# A nanobody on a NUDIX domain: reading the interface

The target is a NUDIX domain-containing protein from Propionibacteriaceae.

Target sequence: MSRRPLKFRHGARVLLVAGDEVLLVNDSDPGIPGSSWWVLPGGGIDPGERPDQAAVREVGEETGLNLGPGELVGPIATGIAIHGYSDRIRVQEEVIFRAVVERFAPDNAGWTQWERRRMKGMVWHPVESLPQPVWPSRLAELLTVPSGRIVDLGVREESSVPLSEHELREITDRGWVPG

Starting nanobody sequence: QVQLVESGGGLVQAGDSLRLSCAASGRTDGTYFMGWFRQALGKEREFVAVISWGGLVTYYTDSVKGRFTISRDNAKNTVYLQMNSLKPEDTAVYYCARTASNNVIDLSDPKDYGYWGQGTQVTVSS

Predicted complex (target, then binder):
Amino acid sequence: MSRRPLKFRHGARVLLVAGDEVLLVNDSDPGIPGSSWWVLPGGGIDPGERPDQAAVREVGEETGLNLGPGELVGPIATGIAIHGYSDRIRVQEEVIFRAVVERFAPDNAGWTQWERRRMKGMVWHPVESLPQPVWPSRLAELLTVPSGRIVDLGVREESSVPLSEHELREITDRGWVPG
Amino acid sequence: QVQLVESGGGLVQAGDSLRLSCAASGRTDGTYFMGWFRQALGKEREFVAVISWGGLVTYYTDSVKGRFTISRDNAKNTVYLQMNSLKPEDTAVYYCARTASNNVIDLSDPKDYGYWGQGTQVTVSS
Repeated sequence: MSRRPLKFRHGARVLLVAGDEVLLVNDSDPGIPGSSWWVLPGGGIDPGERPDQAAVREVGEETGLNLGPGELVGPIATGIAIHGYSDRIRVQEEVIFRAVVERFAPDNAGWTQWERRRMKGMVWHPVESLPQPVWPSRLAELLTVPSGRIVDLGVREESSVPLSEHELREITDRGWVPG
Repeated sequence: QVQLVESGGGLVQAGDSLRLSCAASGRTDGTYFMGWFRQALGKEREFVAVISWGGLVTYYTDSVKGRFTISRDNAKNTVYLQMNSLKPEDTAVYYCARTASNNVIDLSDPKDYGYWGQGTQVTVSS
């Protein structure tokens, strides 16, 4: 079996809150039939973007919601997500913002072709009954992070195809992420 | 439209420490990986170290691990390379570089970097 290539990027995500619900994206790995997990809206930061600019753009593209200036709180969390997918390992340094919004019906008209292959939908979930698996797993904690404070989520694996012990050692022993 | 300027090079003895700085000017906004490369006389340019925008991801070539530390100060648009326990084989011109995009295949590959400084000479005598 060929070794999965490592890929590196920065990302930004948004915890969208309406009342007691959060908006999550149902994502999948096309290389693993039946795979499914739930993530915050967001994605890669484009060239020349600050993380807050990327967060606004991604929410607009993925959900149809146009966040206004000042509606975005944070960042409220940072960390490194290691994603083992069927075709690659992604090491993503990410920041997470929060926005309290009125509940809306998400619109997938802005999805890219790749997103349409992966993403199965967007659903408002009660914070007390989040779907599983959800990434990050500490999502509920982020609801109450005060403005100006940033939670360190550390290094976490969020994989459809878990990293082998060899792959984990390569990333950690070579010093790519803090041990 | 971005300019990268290295400083802090010089002549030192084996075992000494040296700190390089890389100041960015011009179009410095955005989120990029920053790296250090070096080129010894008669050799190809080689990767030394890289740091993510938030500083959480770092990576070093094996020969410098434990001796060199990369850091950055985004408020000053400056990246640093702290070089401890210097060896004669560390002698090279050191270059600062910035990635061309945020979606990087190989942080150690010069082809993933779109902007380069002019270099600063580091010479380590035995």

Every structure and every verdict on binding below comes from computation, not from a laboratory measurement.

## CDR2 over the target's strands

Q: The starting design is the first running best. Step 1 is the swap G54L, in CDR2. G54 has no side chain to offer, but its backbone H-bonds to the target's E93. Does G54L leave the binding affinity of the binder intact?

A: No, predicted affinity increases. L54 keeps the backbone H-bond to E93 and adds a side chain that packs on the target's T78 and E93. The likely gain is extra buried nonpolar surface where glycine left none. G54L is carried forward.

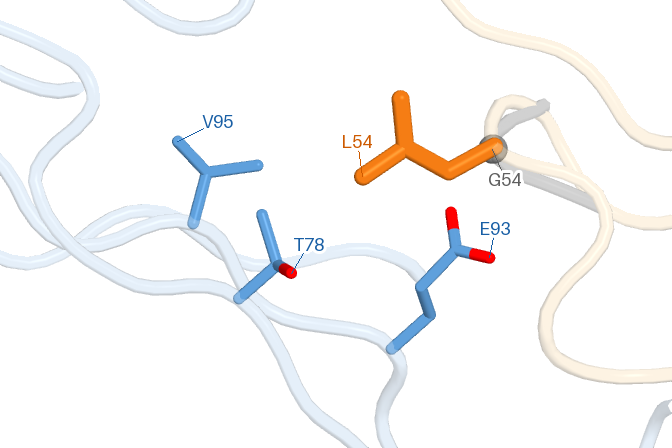
Close-up of G54L, with the old side chain gray, the new one orange and the target's T78, E93 and V95 blue. Here and below, any dashes link polar atoms that lie close in one sampled model; the text follows the consensus of the predictions, so the two can differ.

Q: Step 2 stays in CDR2 with L56I. L56 packs on the target's G79, I80 and E93, and its backbone H-bonds to E93. Evaluate the effect of L56I on the affinity of the binder for the target.

A: Predicted affinity decreases, and by a large margin. I56 still packs on I80 and E93 and keeps the backbone H-bond, but it loses G79. Isoleucine is as greasy as leucine but differently shaped, so shape probably matters here, though one lost contact hardly explains so large a fall. L56 stays.

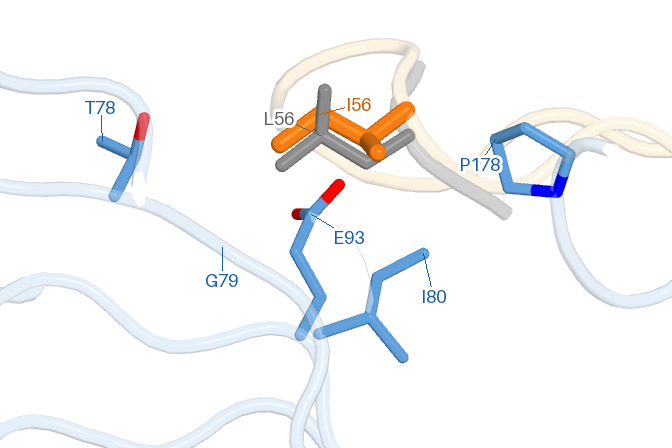
Close-up of L56I beside the target's T78, G79, I80, E93 and P178.

## CDR1 and CDR3 beside F8, R9 and H10

Q: Step 3 makes two CDR1 swaps together, T31I and F33P. T31 packs on the target's H10 and I45, and H-bonds to the backbone of E49 through both its own backbone and its side chain. F33 packs on the target's F8, R9 and H10. Following T31I and F33P, how does the binder compare with the running best in its binding to the target?

A: It is predicted to bind far worse. The model no longer places either residue reliably, so there are no new contacts to read. The pair removes a polar side chain and an aromatic ring, both of which were in use, and this step can't say which loss matters more. Neither swap is kept.

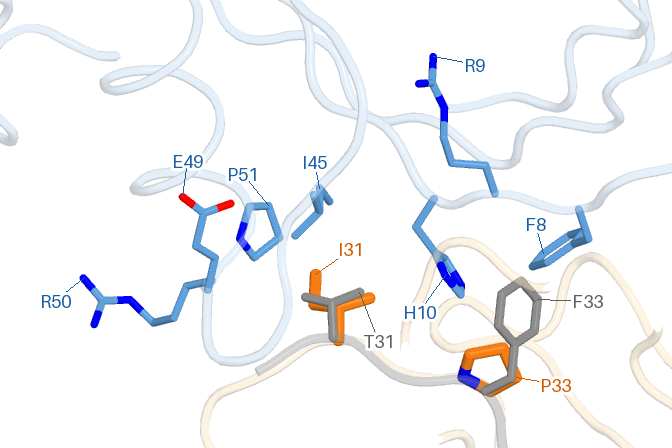
Close-up of T31I and F33P beside the target's F8, R9, H10, I45, E49, R50 and P51.

Q: Step 4 is V104D, in CDR3. V104 shares a backbone-to-backbone H-bond with the target's F8, while its side chain makes no listed contact. Consider V104D. Does it raise, lower, or preserve binding to the target?

A: It is predicted to raise it. D104 keeps the bond with F8, packs on the target's K7 and forms salt bridges with R88 and R90. The neighboring I105 now also contacts F8, while N102 gives up some contacts with R9 and H10. A negative charge facing positive ones is the likely reason. V104D is carried forward.

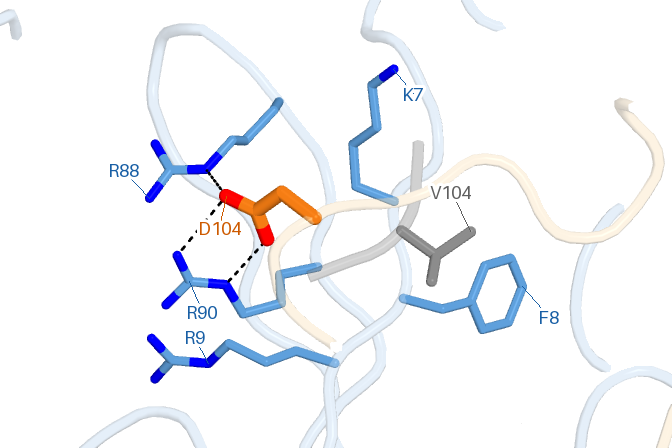
Close-up of V104D, with the old binder laid onto the new pose and the target's K7, F8, R9, R88 and R90 shown.

Q: Step 5 pairs two CDR1 swaps, G30Q and F33Y. G30 only grazes the target's G48, E49 and R50, while F33 packs on F8, R9 and H10. Classify the effect of G30Q and F33Y on binding to the target as increased, decreased, or unchanged.

A: Unchanged, by prediction. Q30 packs on the target's G48. Y33 still packs on H10 and H-bonds to the backbone of R9, but no longer packs on F8. Tyrosine keeps an aromatic ring at position 33, which may be why so little is lost. The running best keeps G30 and F33.

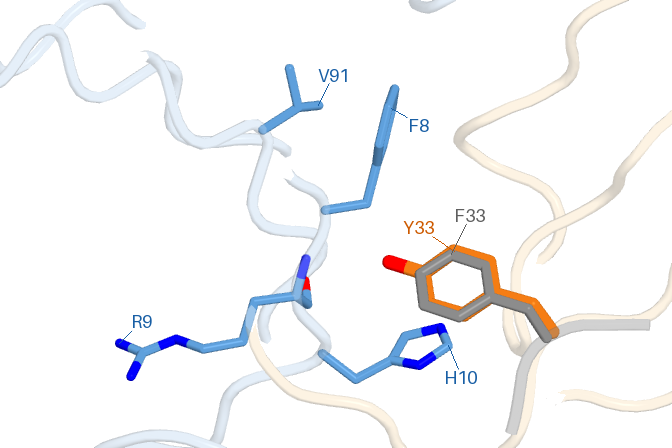
Close-up of F33Y beside the target's F8, R9, H10 and V91.

## The base of CDR2 and the end of CDR3

Q: Step 6 joins D29N in CDR1 to V50K in CDR2. D29 grazes the target's G48, and V50 grazes W176. Does the pair D29N and V50K leave the binding affinity of the binder intact?

A: No, predicted affinity drops sharply. K50 H-bonds to the backbone of the target's R174 and packs on G175, yet the whole pose shifts and T31 loses its H-bonds with E49. A new positive charge near R174 may be unwelcome, but D29N changes charge too, and the two can't be separated. Both swaps are dropped.

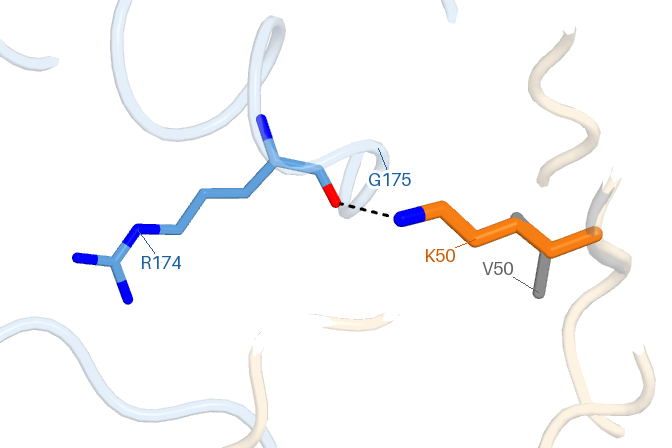
Close-up of V50K, with the old binder laid onto the new pose and the target's R174 and G175 shown.

Q: Step 7 makes two CDR3 swaps, I105V and S108T. I105 packs on the target's F8 and shares a backbone-to-backbone H-bond with it; S108 has no steady contact. Evaluate the effect of I105V and S108T on the affinity of the binder for the target.

A: Predicted affinity increases. V105 keeps both contacts with F8, and T108 now packs on the target's W176. Threonine's extra methyl group may help, but the swaps came together, so neither earns the credit alone. Both are carried forward.

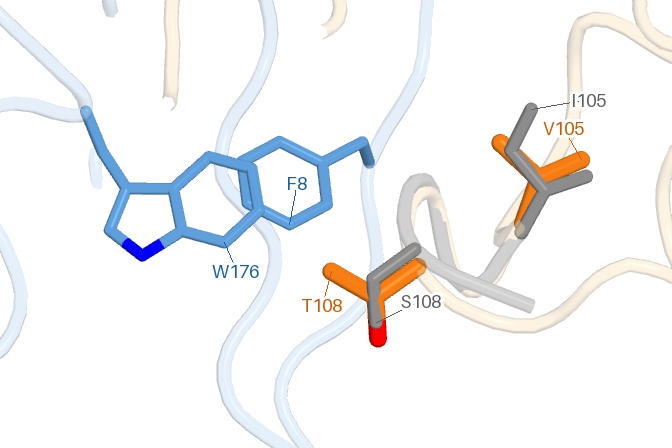
Close-up of I105V and S108T beside the target's F8 and W176.

## CDR1 at its tip and center

Q: Step 8 makes two CDR1 swaps, G30R and Y32L. G30 grazes the target's G48, E49 and R50, and Y32 now grazes only H10. Following G30R and Y32L, how does the binder compare with the running best in its binding to the target?

A: It is predicted to bind comparably. R30 finds no steady contact and L32 still just grazes H10. T31 trades its backbone-to-backbone bond with E49 for a backbone H-bond to H10. Since neither original side chain was doing much, there was probably little to lose. Neither swap is kept.

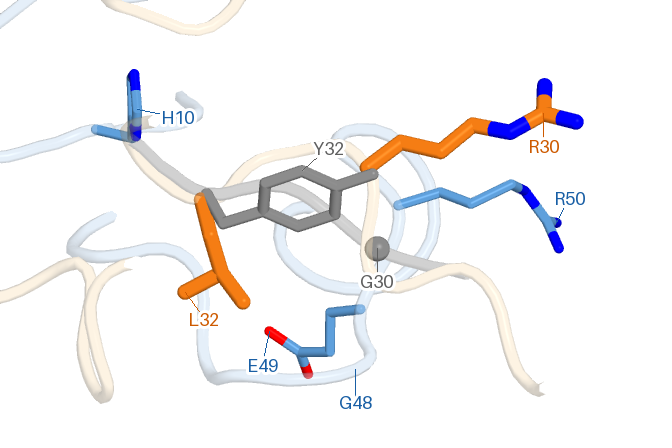
Close-up of G30R and Y32L beside the target's H10, G48, E49 and R50.

Q: Step 9 is F33I, in CDR1. F33 packs on the target's F8, R9 and H10. Consider F33I. Does it raise, lower, or preserve binding to the target?

A: It is predicted to lower it. I33 still packs on F8 and H10 but loses R9, and T108 loses W176. Isoleucine is greasy but has no ring, which suggests that this spot favors an aromatic side chain. F33 stays.

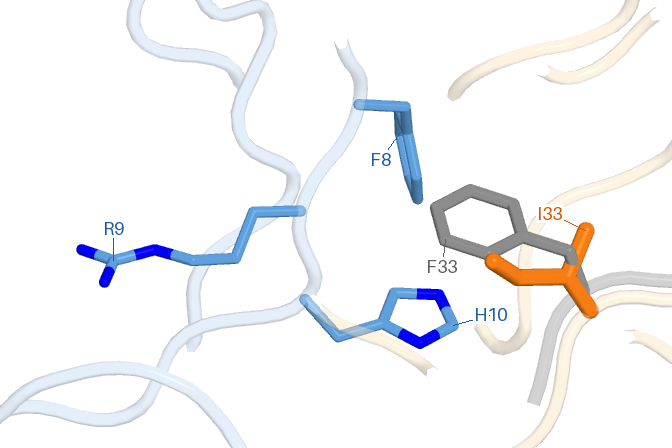
Close-up of F33I beside the target's F8, R9 and H10.

## CDR2 and CDR3 along the target's edge

Q: Step 10 is Y59P, in CDR2. Y59 H-bonds to the target's R174 and packs on R174 and W176. Classify the effect of Y59P on binding to the target as increased, decreased, or unchanged.

A: Unchanged, by prediction. P59 keeps only the packing on W176, and nearby T58 and L107 lose contacts with W176 as well. The contacts alone would suggest a loss, so they don't explain this result. Y59 stays in the running best.

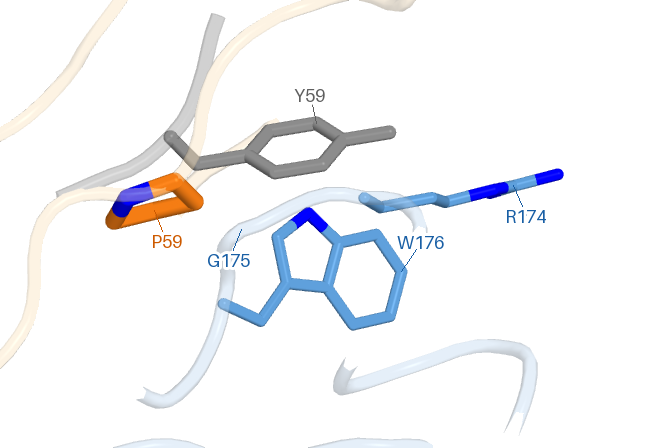
Close-up of Y59P beside the target's R174, G175 and W176.

Q: Step 11 combines S52T in CDR2 with N103F in CDR3. S52 H-bonds to the target's E93, and N103 packs on R9. Does the pair S52T and N103F leave the binding affinity of the binder intact?

A: No, predicted affinity drops. T52 keeps its H-bond and also packs on E93, and F103 still packs on R9. V57 loses its contact with F8, but the contacts give no clear reason for the fall, nor do they show which swap causes it. Both are dropped.

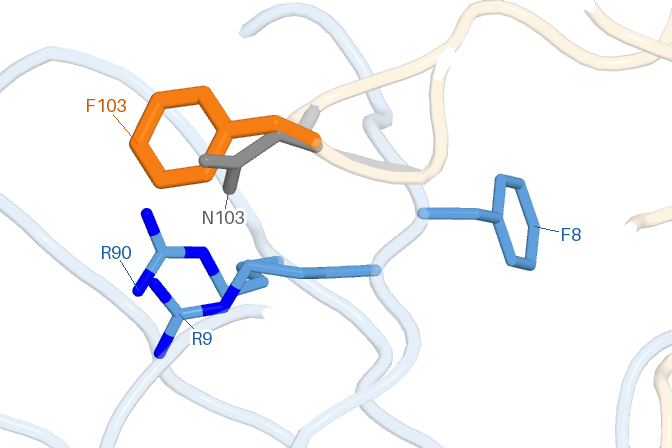
Close-up of N103F beside the target's F8, R9 and R90.

Q: Step 12 is L107Q, in CDR3. L107 packs on the target's F8 and W176. Evaluate the effect of L107Q on the affinity of the binder for the target.

A: Predicted affinity decreases, and by a large margin. Q107 still packs on F8 but loses W176. A polar side chain is probably a poor match for two aromatic neighbors that leucine can cover with nonpolar surface. L107 stays.

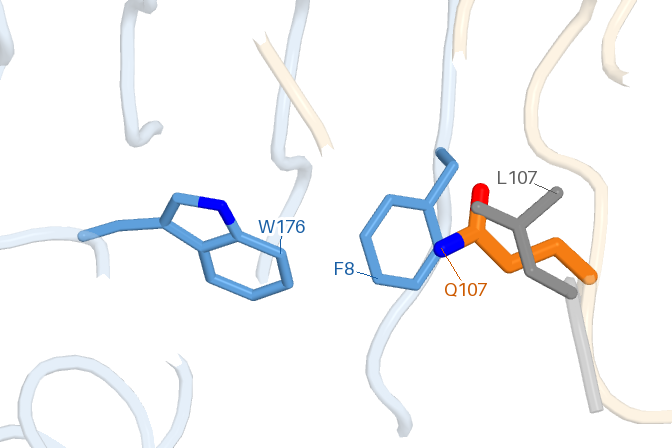
Close-up of L107Q beside the target's F8 and W176.

Q: Step 13 makes two CDR2 swaps, W53Y and L54R. W53 packs on the target's H10 and H-bonds to it through its backbone. L54 packs on T78 and E93, with a backbone H-bond to E93. Following W53Y and L54R, how does the binder compare with the running best in its binding to the target?

A: It is predicted to bind comparably. Y53 keeps both contacts with H10. R54 keeps the backbone H-bond and packs on E93 and V95 instead of T78. Arginine's positive charge beside E93 may offset the loss of leucine's greasy surface. Neither swap is kept.

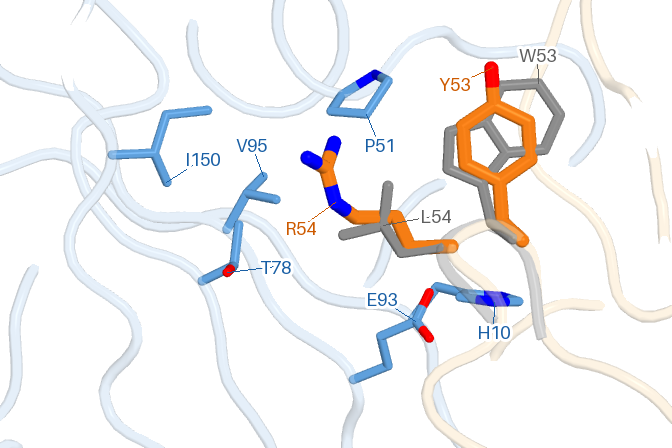
Close-up of L54R and W53Y beside the target's H10, P51, T78, E93, V95 and I150.

## The tips of the three loops

Q: Step 14 is Y32W, in CDR1. Y32 only grazes the target's H10. Consider Y32W. Does it raise, lower, or preserve binding to the target?

A: It is predicted to preserve it. W32 packs on the target's P47 and G48, and W53 gains a backbone H-bond to E93. These added contacts bring no predicted gain, and the contacts don't show why. Y32 stays.

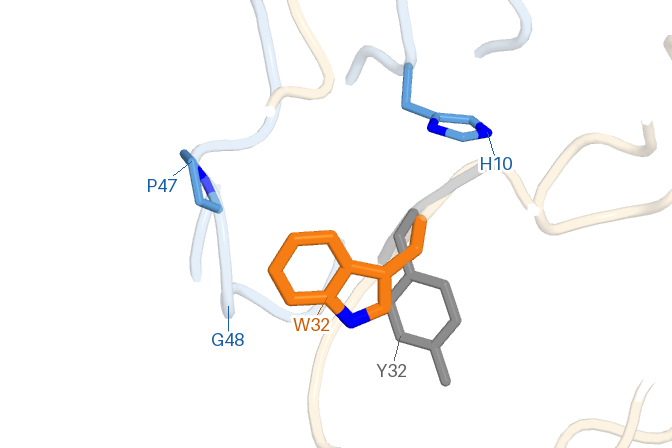
Close-up of Y32W beside the target's H10, P47 and G48.

Q: Step 15 combines L54I in CDR2 with N103G in CDR3. L54 packs on the target's T78 and E93 and keeps its backbone H-bond to E93; N103 packs on R9. Classify the effect of L54I and N103G on binding to the target as increased, decreased, or unchanged.

A: Decreased, by prediction. I54 keeps every contact L54 had, but G103 only grazes F8, and neighboring N102 loses its contacts with H10. Removing the side chain at 103 may be the costlier change, though the pair doesn't prove it. Both are dropped.

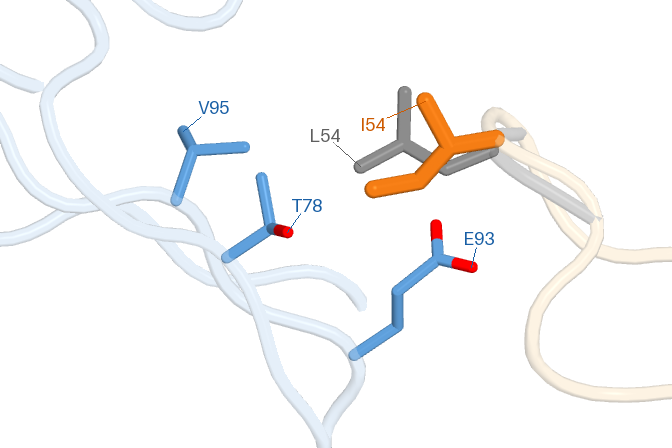
Close-up of L54I beside the target's T78, E93 and V95.

Q: Step 16 is D104W, in CDR3. D104 packs on the target's K7, shares a backbone-to-backbone H-bond with F8 and forms salt bridges with R88 and R90. Does D104W leave the binding affinity of the binder intact?

A: No, predicted affinity drops. W104 packs on K7, R88 and R90, but the salt bridges and the bond with F8 are gone. Tryptophan has bulk but no negative charge to pair with the arginines, which likely accounts for much of the loss. D104 stays.

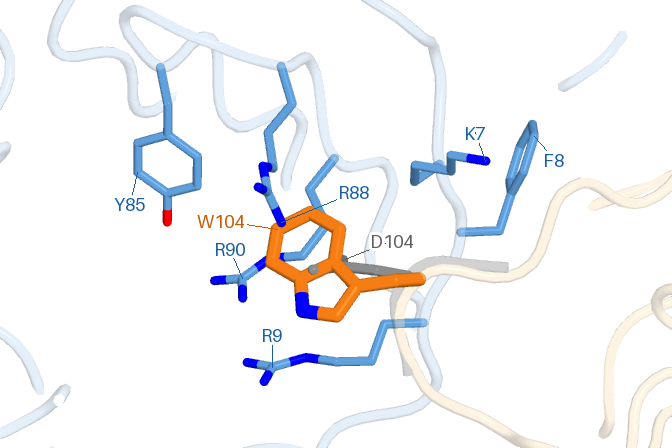
Close-up of D104W beside the target's K7, F8, R9, Y85, R88 and R90.

## The design that comes out on top

The overall best is the running best after step 7. It carries G54L, V104D, I105V and S108T, and is predicted to bind far better than the starting design.

Final nanobody sequence: QVQLVESGGGLVQAGDSLRLSCAASGRTDGTYFMGWFRQALGKEREFVAVISWLGLVTYYTDSVKGRFTISRDNAKNTVYLQMNSLKPEDTAVYYCARTASNNDVDLTDPKDYGYWGQGTQVTVSS

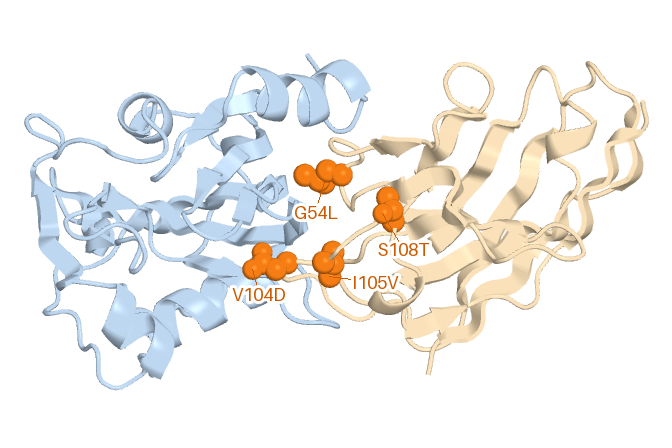
The whole final complex, target pale blue and binder pale orange, with the side chains that differ from the start as orange spheres.

## What this target wants from a binder

The predictions favor a nonpolar CDR2 tip against the target's T78, G79, I80 and E93. Leucine at 54 beats glycine; arginine also holds up there, though tested only alongside W53Y. Position 56 favors leucine itself, since even isoleucine costs a great deal.

Beside F8, R9 and H10, position 33 favors an aromatic ring: tyrosine holds level in a paired swap, while isoleucine alone does worse. At 104, a negative charge suits R88 and R90 better than valine or tryptophan does. At 107, leucine suits F8 and W176, and polar glutamine is best avoided. Valine at 105 and threonine at 108 are favored as a pair.

Positions 30, 32 and 59 look tolerant in the swaps tried, so they promise less. More doubtful warnings come from paired swaps: avoid V50K with D29N, T31I with F33P, and changes at N103, which fell short both times, each with a partner.